Study questions on a small designed protein and its DinB family target

The target is a DinB family protein from the bacterial phylum Gemmatimonadota; the stretch modelled here may be only one domain of it. The binder is a designed miniprotein of 76 residues.

Target sequence: MSRPDPSEHAAYYSRYIDLVPEGDVPRTLATQMDETQALLASVPPDRETYRYAPGKWSIRQVVGHLIDTERVFAFRSLWFARAAGSALPSMEQNEWAEVSNAGSRALTELRDEWAALRRDTVAMLRGFDDEAWTCTGVASDSPISVRACAWIIAGHELWHRRGLVRDYGVG

Starting binder sequence: SRNANGRTVLELEYAFVEGEISPEQYEREARELGIEEPDVAEAMRMAKALRFLGHVTKEEFRKAEAALREIEARQQ

In silico complex, binder last:
């Protein structure tokens, strides 16, 4: 499946999608999870709650955010694959990180949850036929296709992974 | 197209929302791109998205939100 056309998503997602290589996105997602898990395995227990500046998330909170957003985009992809042309509420108006308990959960628990979620995401995406991948709906008042959701999952993870290395010293 | 500081419209919106440039610089650079009145609704959608996606802190988002409301008031 080719990468989404720019018209298939809000412009601000280009930052993520541009990080993702052309290819089979379910395979890319499976490979990325192995790489990201290896990276997170290097985090010592006393560094899991580290924040590099005031107001920035802890490492635990970053991982919890990645889990939450993967579920959001996986659900959007499923919904639009089953009900093309439909609309979902804007989720960006809620303060998800402020109500999340991820910061109080051990990184090993978060990593286990995320690995299980990724296996489910990959299985779901592999079940879509060619027609499903190009189905489009509306989320957050912008059009978004099923394949754009999948590419955003991959690219959003890559963006935050780069930040974990650069800003938190992970790896 | 790019303005004098080498920014596209998208890059300009990122810079403003992420707090790299002031509201005055945002408006000035938008005019250099031919945009007399920035699209406040679009910029607000981006600010909310970037807050949700982990690009800005709560404080940074609230500053961008307040600046956008002031720009909107001047447009109407």
């Amino acid at each position: 499946m080719s990468r989404p056309d720019p018209s298939e998503h809000a412009a601000y997602y280009s930052r993520y999608i541009d990080l993702v290589p052309e290819g089979d996105v379910p395979r890319t997602l499976a490979t990325q999870m192995d790489e990201t898990q290896a990276l997170l395995a290097s985090v010592p227990p006393d560094r899991e709650t580290y924040r590099y500046a005031p107001g920035k998330w802890s490492i635990r909170q970053v991982v919890g955010h990645l889990i939450d957003t993967e579920r959001v985009f996986a659900f959007r992809s499923l919904w639009f694959a089953r009900a093309a042309g439909s609309a979902l509420p804007s989720m960006e108006q809620n303060e998800w990180a402020e109500v999340s308990n991820a910061g109080s959960r051990a990184l090993t628990e978060l990593r286990d949850e995320w690995a299980a979620l990724r296996r489910d995401t990959v299985a779901m995406l592999r079940g879509f036929d060619d027609e499903a991948w190009t189905c489009t709906g509306v989320a957050s008042d912008s059009p978004i296709s099923v394949r754009a959701c999948a590419w955003i999952i991959a690219g959003h993870e890559l963006w935050h992974r780069r930040g974990l290395v650069r800003d938190y010293g992970v790896g | 197209s790019r303005n004098a500081n080498g920014r596209t419209v998208l890059e300009l919106e990122y810079a403003f929302v992420e707090g790299e440039i002031s509201p005055e610089q945002y408006e000035r650079e938008a005019r250099e791109l031919g945009i007399e009145e920035p699209d406040v609704a679009e910029a607000m959608r981006m600010a909310k998205a970037l807050r949700f996606l982990g690009h800005v802190t709560k404080e940074e988002f609230r500053k961008a939100e307040a600046a956008l409301r002031e720009i909107e008031a001047r447009q109407q």

The site on the target is built mostly from helices. It offers aromatic residues (Y12, Y13, Y16, F73, W96, W159), a basic residue, R15, and an acidic patch formed by E92, E95 and E98. A loop carrying G55, K56 and W57 lies at one edge. The starting binder meets this surface with helix 1, helix 3, the loop after helix 3, and the start of helix 4. Every structure and every outcome below is a model's prediction, and none has been tested in the laboratory. In each step, mutations are made to the baseline, the best design so far, and judged against it.

Step 1. Is predicted binding gained or reduced with F52N, in the binder's helix 3?

Result: Reduced, by a plain margin in the prediction, so the baseline stays. In the baseline, F52 lies against the target's T69, E92 and W96. N52 only grazes H65, M91, E92 and N94. A likely reason is that a small polar side chain cannot replace the broad aromatic surface that F52 offers W96.

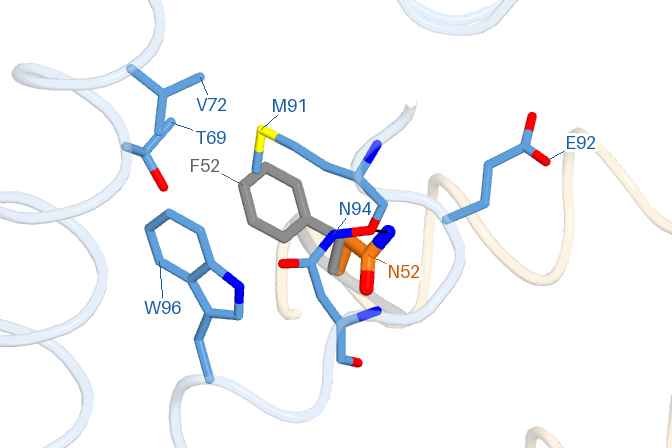
Close-up of F52N, with the old side chain in gray, the new one in orange and the target's T69, V72, M91, E92, N94 and W96 in blue. In every panel, a dashed line is a polar contact in that particular model; the discussion ignores those that don't recur across predictions.

Step 2. Could I trouble you to assess whether A49R, also in helix 3, is predicted to turn this into a better or a worse binder?

Result: A much worse binder, by prediction, and the baseline is kept. A49 is a small residue resting on the target's Y12. R49 appears to do more: it hydrogen-bonds to Y12, S142 and the backbone of S140, and forms a salt bridge with E92. L10 also comes to rest on Y12. These contacts don't explain the large drop. One possibility is that a long, charged side chain costs more in this snug spot than its new bonds repay.

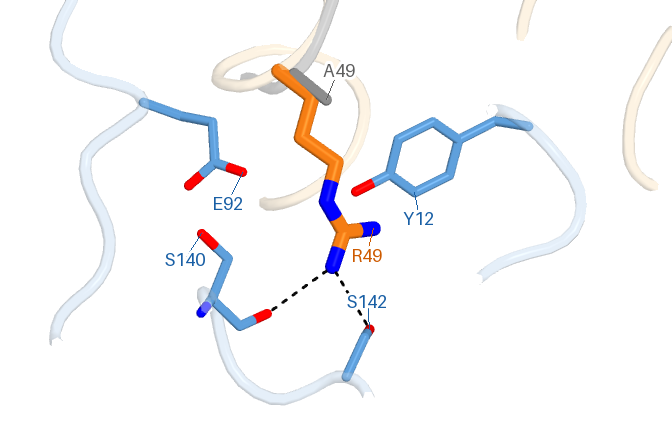
Close-up of A49R, with the target's Y12, E92, S140 and S142.

Step 3. What is K58M, in helix 4, predicted to do to binding?

Result: Nothing notable; predicted binding holds about steady, and the baseline doesn't change. K58 only brushes the target's E98, while M58 settles against both E95 and E98. Elsewhere, F52 loses its contact with T69. Methionine gains surface but gives up a positive charge near two acids, which may be why little changes overall.

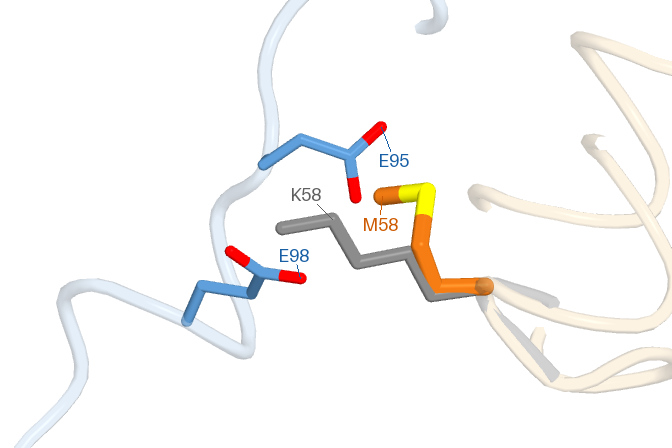
Close-up of K58M, with the target's E95 and E98.

Step 4. Should the pair A49E and L53Q, both in helix 3, go into the affinity-maturation round?

Result: No; together they seem to undermine binding badly, according to the prediction, and the baseline stays. A49 sits on the target's Y12. L53 is buried against Y13, Y16 and H156, and its backbone hydrogen-bonds to H65, H156 and H160. With both mutations, the model no longer places either residue reliably, so there are no new contacts to interpret. Putting a charge and a polar group among aromatic neighbours is a plausible cause, but the pair can't show which mutation matters more.

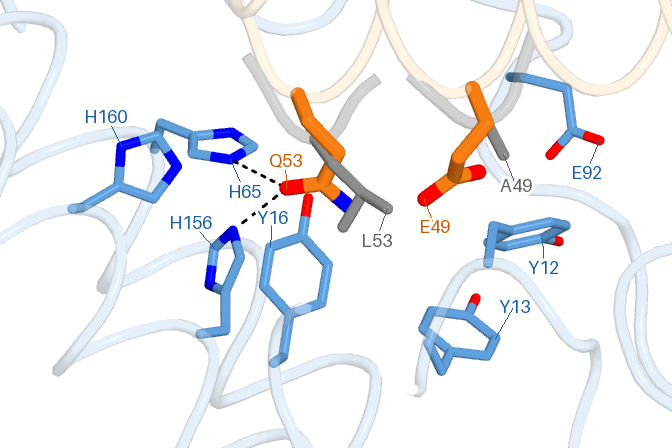
Close-up of L53Q and A49E, with the target's Y12, Y13, Y16, H65, E92, H156 and H160.

Step 5. Is predicted binding to the target worse or better with M46V and R51N, again in helix 3?

Result: Worse, by a plain margin in the prediction; the baseline is unchanged. M46 rests on the target's Y12, and the shorter V46 just skims it. R51 forms salt bridges with E95 and E98, while N51 holds no lasting contact with the target. T57 also loses its contact with G55. Losing the positive charge opposite two acids probably hurts, though the shares of the two mutations can't be separated.

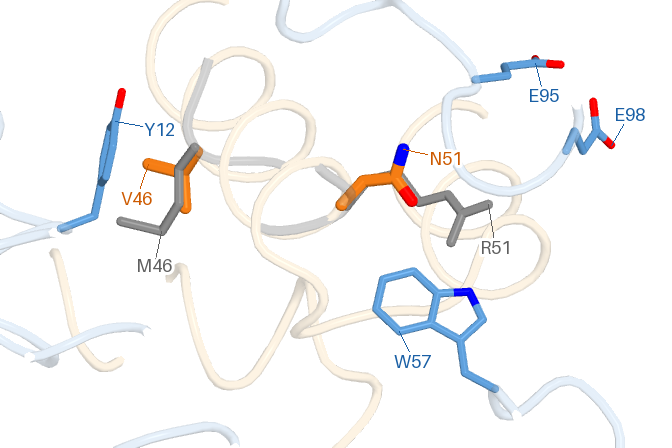
Close-up of R51N and M46V, with the target's Y12, W57, E95 and E98.

Step 6. After R45Y, in helix 3, how well is this binder predicted to bind?

Result: Probably much less well than before, so the baseline stands. R45 makes only slight contact with the target's S140 and D141. Y45 lies against S140 and hydrogen-bonds to D141, but M46 loses its hold on Y12. The lost positive charge near D141 may contribute, yet the contacts alone don't account for so large a fall.

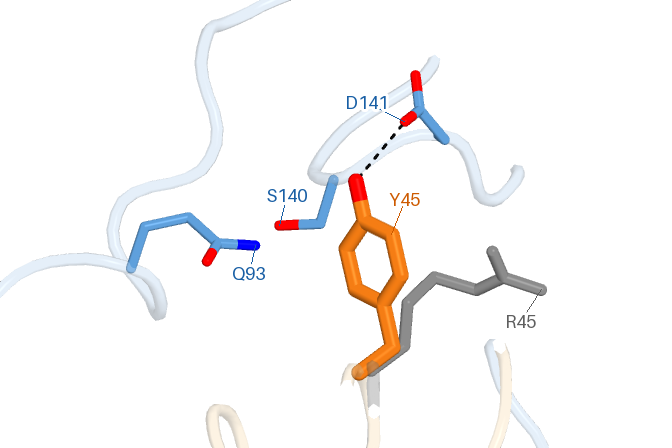
Close-up of R45Y, with the target's S140, D141 and Q93.

Step 7. Does E18L, in helix 1, bring a predicted gain or a reduction in binding?

Result: A reduction, plain in size, and the baseline carries on. E18 forms a salt bridge with the target's R15, whereas L18 makes no dependable contact. The effect spreads: Y14 loses both its hydrogen bond to the backbone of Y12 and its packing there, and H55 loses its hydrogen bond to R15. The likely reason is that uncharged leucine can't pair with R15.

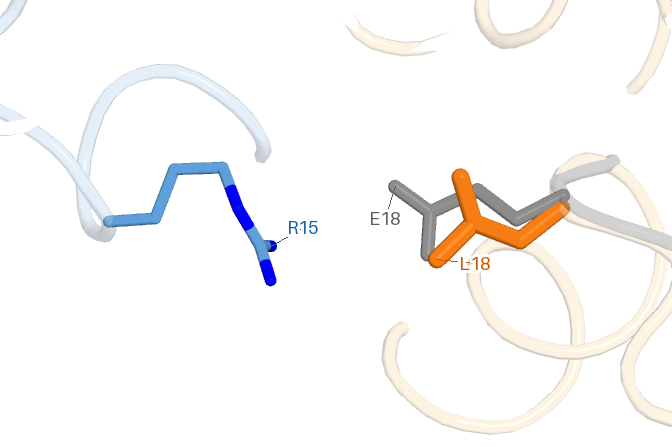
Close-up of E18L, with the target's R15.

Step 8. Would you kindly judge whether G54N, in the loop after helix 3, is predicted to make a better or a worse binder?

Result: A far worse one in the prediction, and the baseline is retained. G54 lightly touches the target's W57, H65, W159 and H160. The model can't settle on a position for N54, so its contacts can't be read. Glycine has no side chain, and the site may simply lack room for one here.

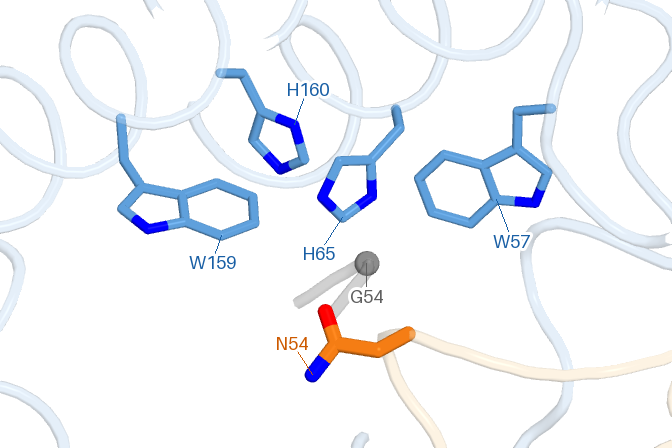
Close-up of G54N, the variant laid onto the earlier design's pose, with the target's W57, H65, W159 and H160.

Step 9. What effect on binding is predicted for F52L, at the position already tried in step 1?

Result: It weakens binding greatly, the model suggests, and the baseline holds. F52 rests on the target's T69, E92 and W96. L52 moves to M91 and E92, and its backbone gains a hydrogen bond to H65. Leucine is greasy but not aromatic, so losing the contact with W96 may matter. The contacts don't show why leucine should fare worse than asparagine did.

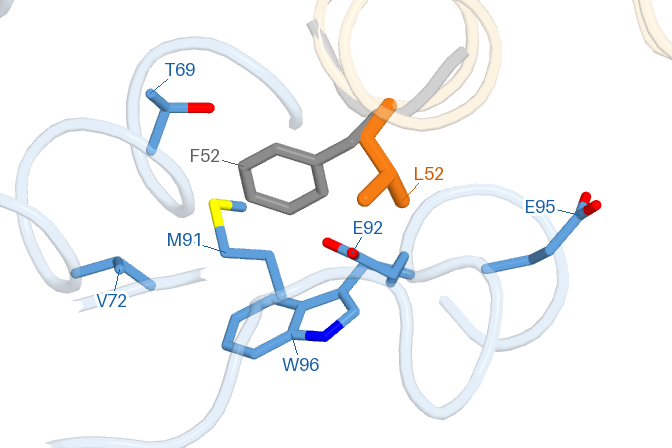
Close-up of F52L, with the target's T69, V72, M91, E92, E95 and W96.

Step 10. Should R51K and F52A, neighbours in helix 3, go forward together into affinity maturation?

Result: No; the pair is predicted to undermine binding by a plain margin, and the baseline stays. R51 bridges the target's E95 and E98, but K51 keeps only E95. F52 gives up T69 and W96, and A52 touches M91 and E92 instead. K48 gains a contact with E92. Less aromatic surface and one salt bridge fewer both fit the result, but the test doesn't separate them.

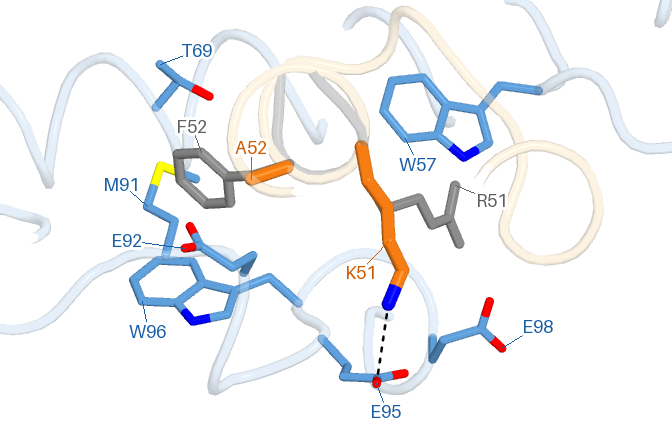
Close-up of F52A and R51K, with the target's W57, T69, M91, E92, E95, W96 and E98.

Step 11. Is binding expected to be worse or better with E18F, in helix 1?

Result: Much worse, in the prediction, so the baseline remains. E18's salt bridge with the target's R15 disappears, and F18 merely grazes that residue. K58 picks up a contact with E98, which evidently doesn't compensate. As with leucine, the likely problem is an uncharged side chain where a negative one had a positive partner.

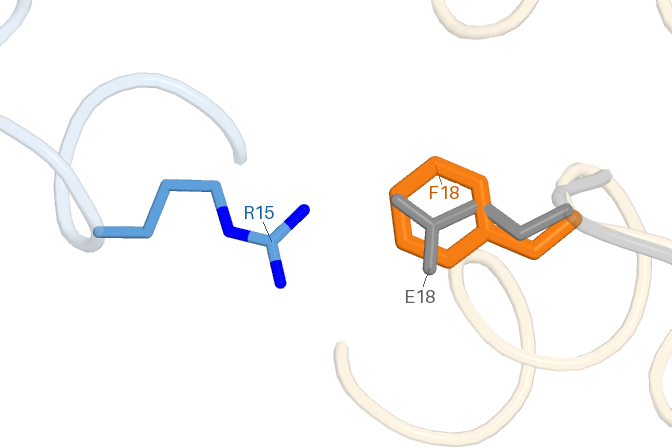
Close-up of E18F, with the target's R15.

Step 12. Once Y14D and E18W are both made in helix 1, how well is the binder predicted to bind?

Result: Probably less well than before, by a plain margin; the baseline isn't replaced. Y14 rests on the target's Y12 and R15 and hydrogen-bonds to the backbone of Y12. D14 trades this for a salt bridge with R15. E18 loses its own bridge to R15, and W18 lies against W159 instead. F52 also reaches V72. The negative charge facing R15 is moved rather than lost, so the missing tyrosine surface may be part of the cost, though the two effects are mixed.

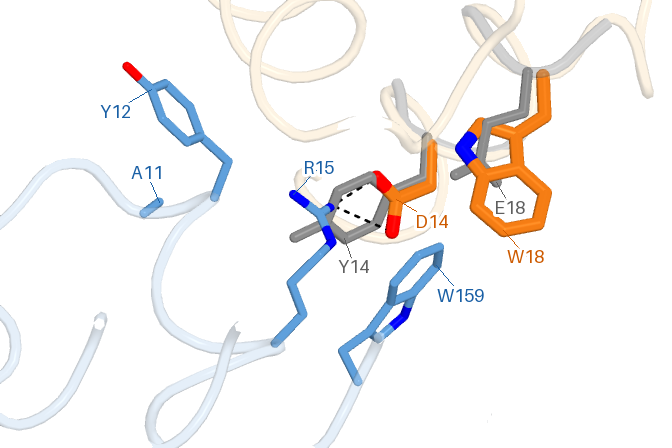
Close-up of Y14D and E18W, with the target's A11, Y12, R15 and W159.

Step 13. Is predicted binding gained or reduced when L53M, in helix 3, is combined with V56I, in the following loop?

Result: Gained, by a plain margin in the prediction, and this double mutant becomes the new baseline. M53 keeps L53's contacts with the target's Y13, Y16 and H156, along with the backbone hydrogen bonds to H65, H156 and H160, and adds F73. Neither V56 nor I56 has a lasting target contact. F52 gains V72 and K58 gains E95, while T57 loses G55. Methionine's long, nonpolar side chain probably suits this aromatic pocket, but V56I was never tested alone, so its share is unknown.

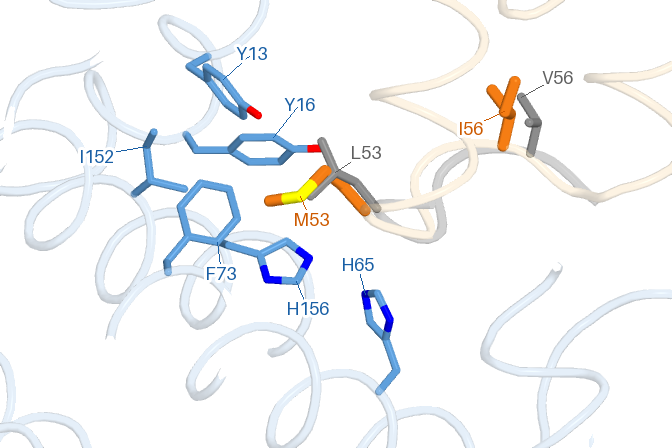
Close-up of L53M and V56I, with the target's Y13, Y16, H65, F73, I152 and H156.

Step 14. Does L50M, in helix 3, look like a step towards a better or a worse binder in the prediction?

Result: Neither; it stays comparable, and the baseline from step 13 is kept. L50 barely reaches the target's Y16, and M50 has no stable contact. R51 gains a salt bridge with E98 while K58 loses E95. Exchanging one nonpolar side chain for another at the fringe would be expected to change little.

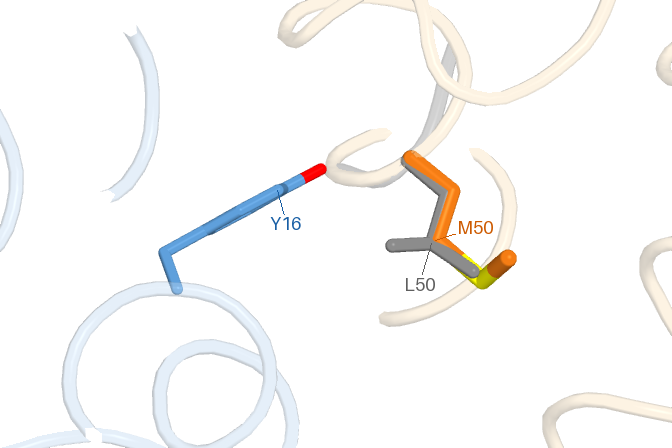
Close-up of L50M, with the target's Y16.

Step 15. What do K48S, in helix 3, and T57Y, in the loop, do to predicted binding when made together?

Result: They weaken it severely, according to the model, and the baseline stays. K48 has no lasting target contact beforehand, while T57 lies against the target's K56. Neither S48 nor Y57 is placed with any certainty, so the contacts offer no explanation. The bulk of tyrosine in a tight loop is one possible cause, but the pair leaves this open.

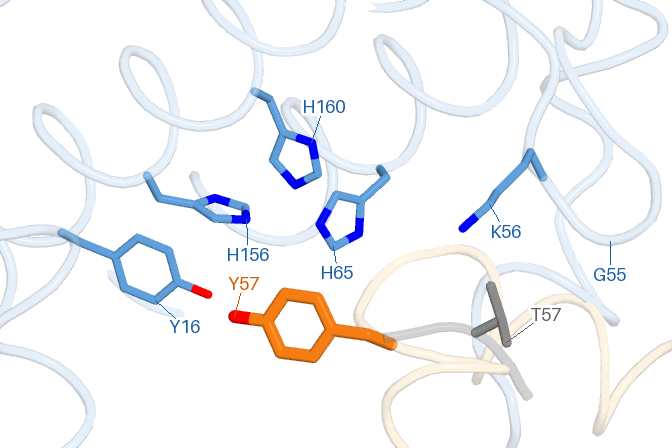
Close-up of T57Y, the variant laid onto the earlier design's pose, with the target's Y16, G55, K56, H65, H156 and H160.

Step 16. Should E42L, in helix 3, be taken into the affinity-maturation round?

Result: Optional; predicted binding seems unaffected, and the baseline doesn't move. E42 makes only marginal contact with the target's Y12, and L42 makes none that lasts. With so little contact to lose, a small effect is unsurprising.

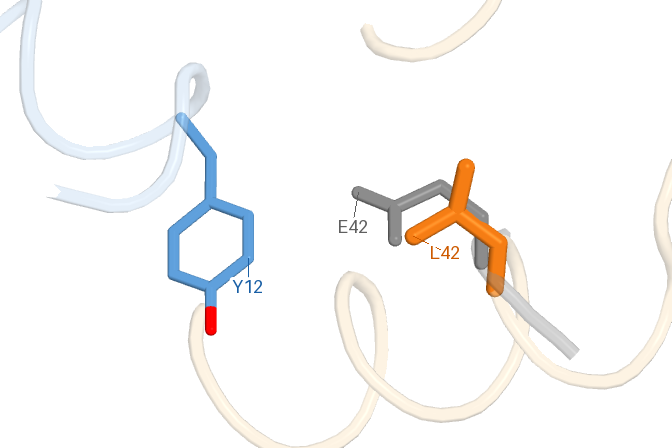
Close-up of E42L, with the target's Y12.

Step 17. Is binding predicted to be worse or better with G54Y, at the loop glycine examined in step 8?

Result: Far worse, by prediction, and the baseline survives. Y54 does find contacts, lying against the target's W57, H65 and A97, and E60 gains a salt bridge with K56. But M53 loses its contact with Y13. Together with G54N, this suggests that a side chain here crowds the interface, even when it touches the target.

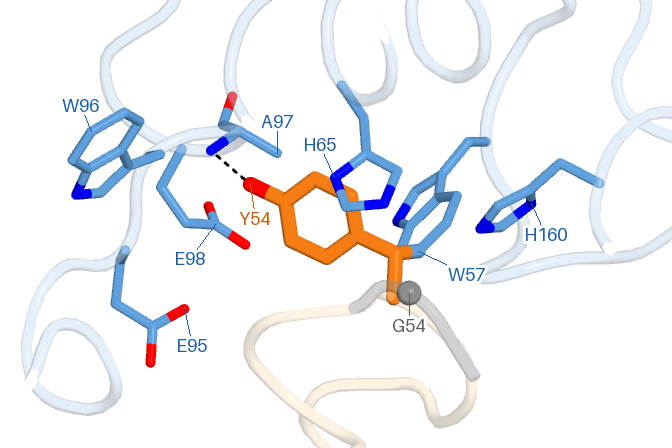
Close-up of G54Y, with the target's W57, H65, E95, W96, A97, E98 and H160.

Step 18. After H55D, in the same loop, how well is the binder predicted to bind?

Result: Probably better than before, by a plain margin, so this becomes the baseline. H55 hydrogen-bonds to the target's R15 and Y16 and rests on R15 and W159. D55 forms a salt bridge with R15, keeps the hydrogen bond to Y16, and lies against Y16 and W159. R51 also gains a salt bridge with E98. The likely reason is that aspartate's negative charge suits the positive R15.

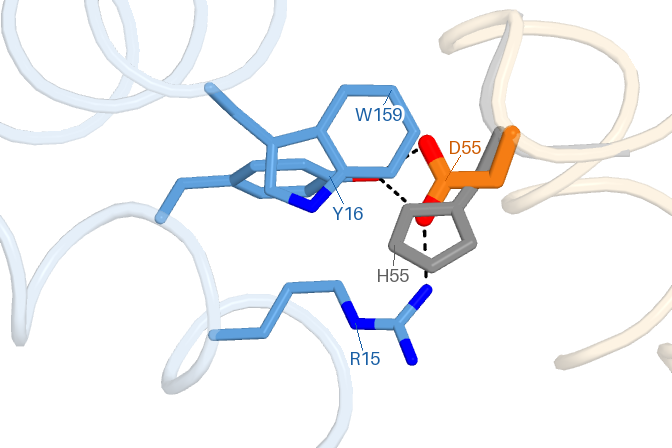
Close-up of H55D, with the target's R15, Y16 and W159.

The best design overall is the one from step 18, carrying L53M, V56I and H55D. It is predicted to bind far better than the starting design.

Final binder sequence: SRNANGRTVLELEYAFVEGEISPEQYEREARELGIEEPDVAEAMRMAKALRFMGDITKEEFRKAEAALREIEARQQ

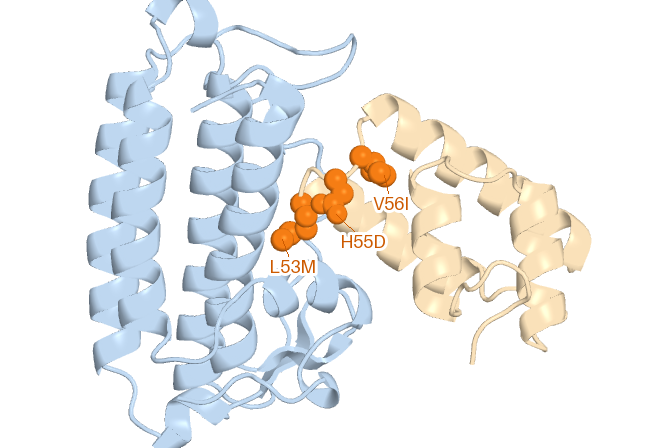
The whole final complex, with the target in pale blue, the binder in pale orange, and the side chains that differ from the start as orange spheres.

What does this target want from a binder? The predictions favor negative charge facing the target's R15. E18 supplies it, and each replacement tried there (leucine, phenylalanine, or tryptophan alongside Y14D) is predicted to be worse. D55 adds a second negative partner, and Y14 is best left as tyrosine, though it was changed only together with E18. Opposite the acids E95 and E98, position 51 favors arginine; lysine and asparagine appeared only in losing pairs, so that lesson is less certain.

The predictions also favor an aromatic side chain at position 52, since asparagine, leucine and, in a pair, alanine all fell short. Position 53 calls for a long nonpolar side chain among Y13, Y16, F73 and H156; methionine did well there, with V56I alongside. Position 49 favors small alanine against Y12, and position 54 favors glycine.

What to avoid is a side chain at 54, a charge at 49, and the loss of R45, even though the reason for that last one is unclear. At the margins, positions 42, 50 and 58 tolerated the single changes tried. The wider lesson is that new contacts don't guarantee a better design: A49R, R45Y and G54Y all gained some, and all were predicted to be far worse.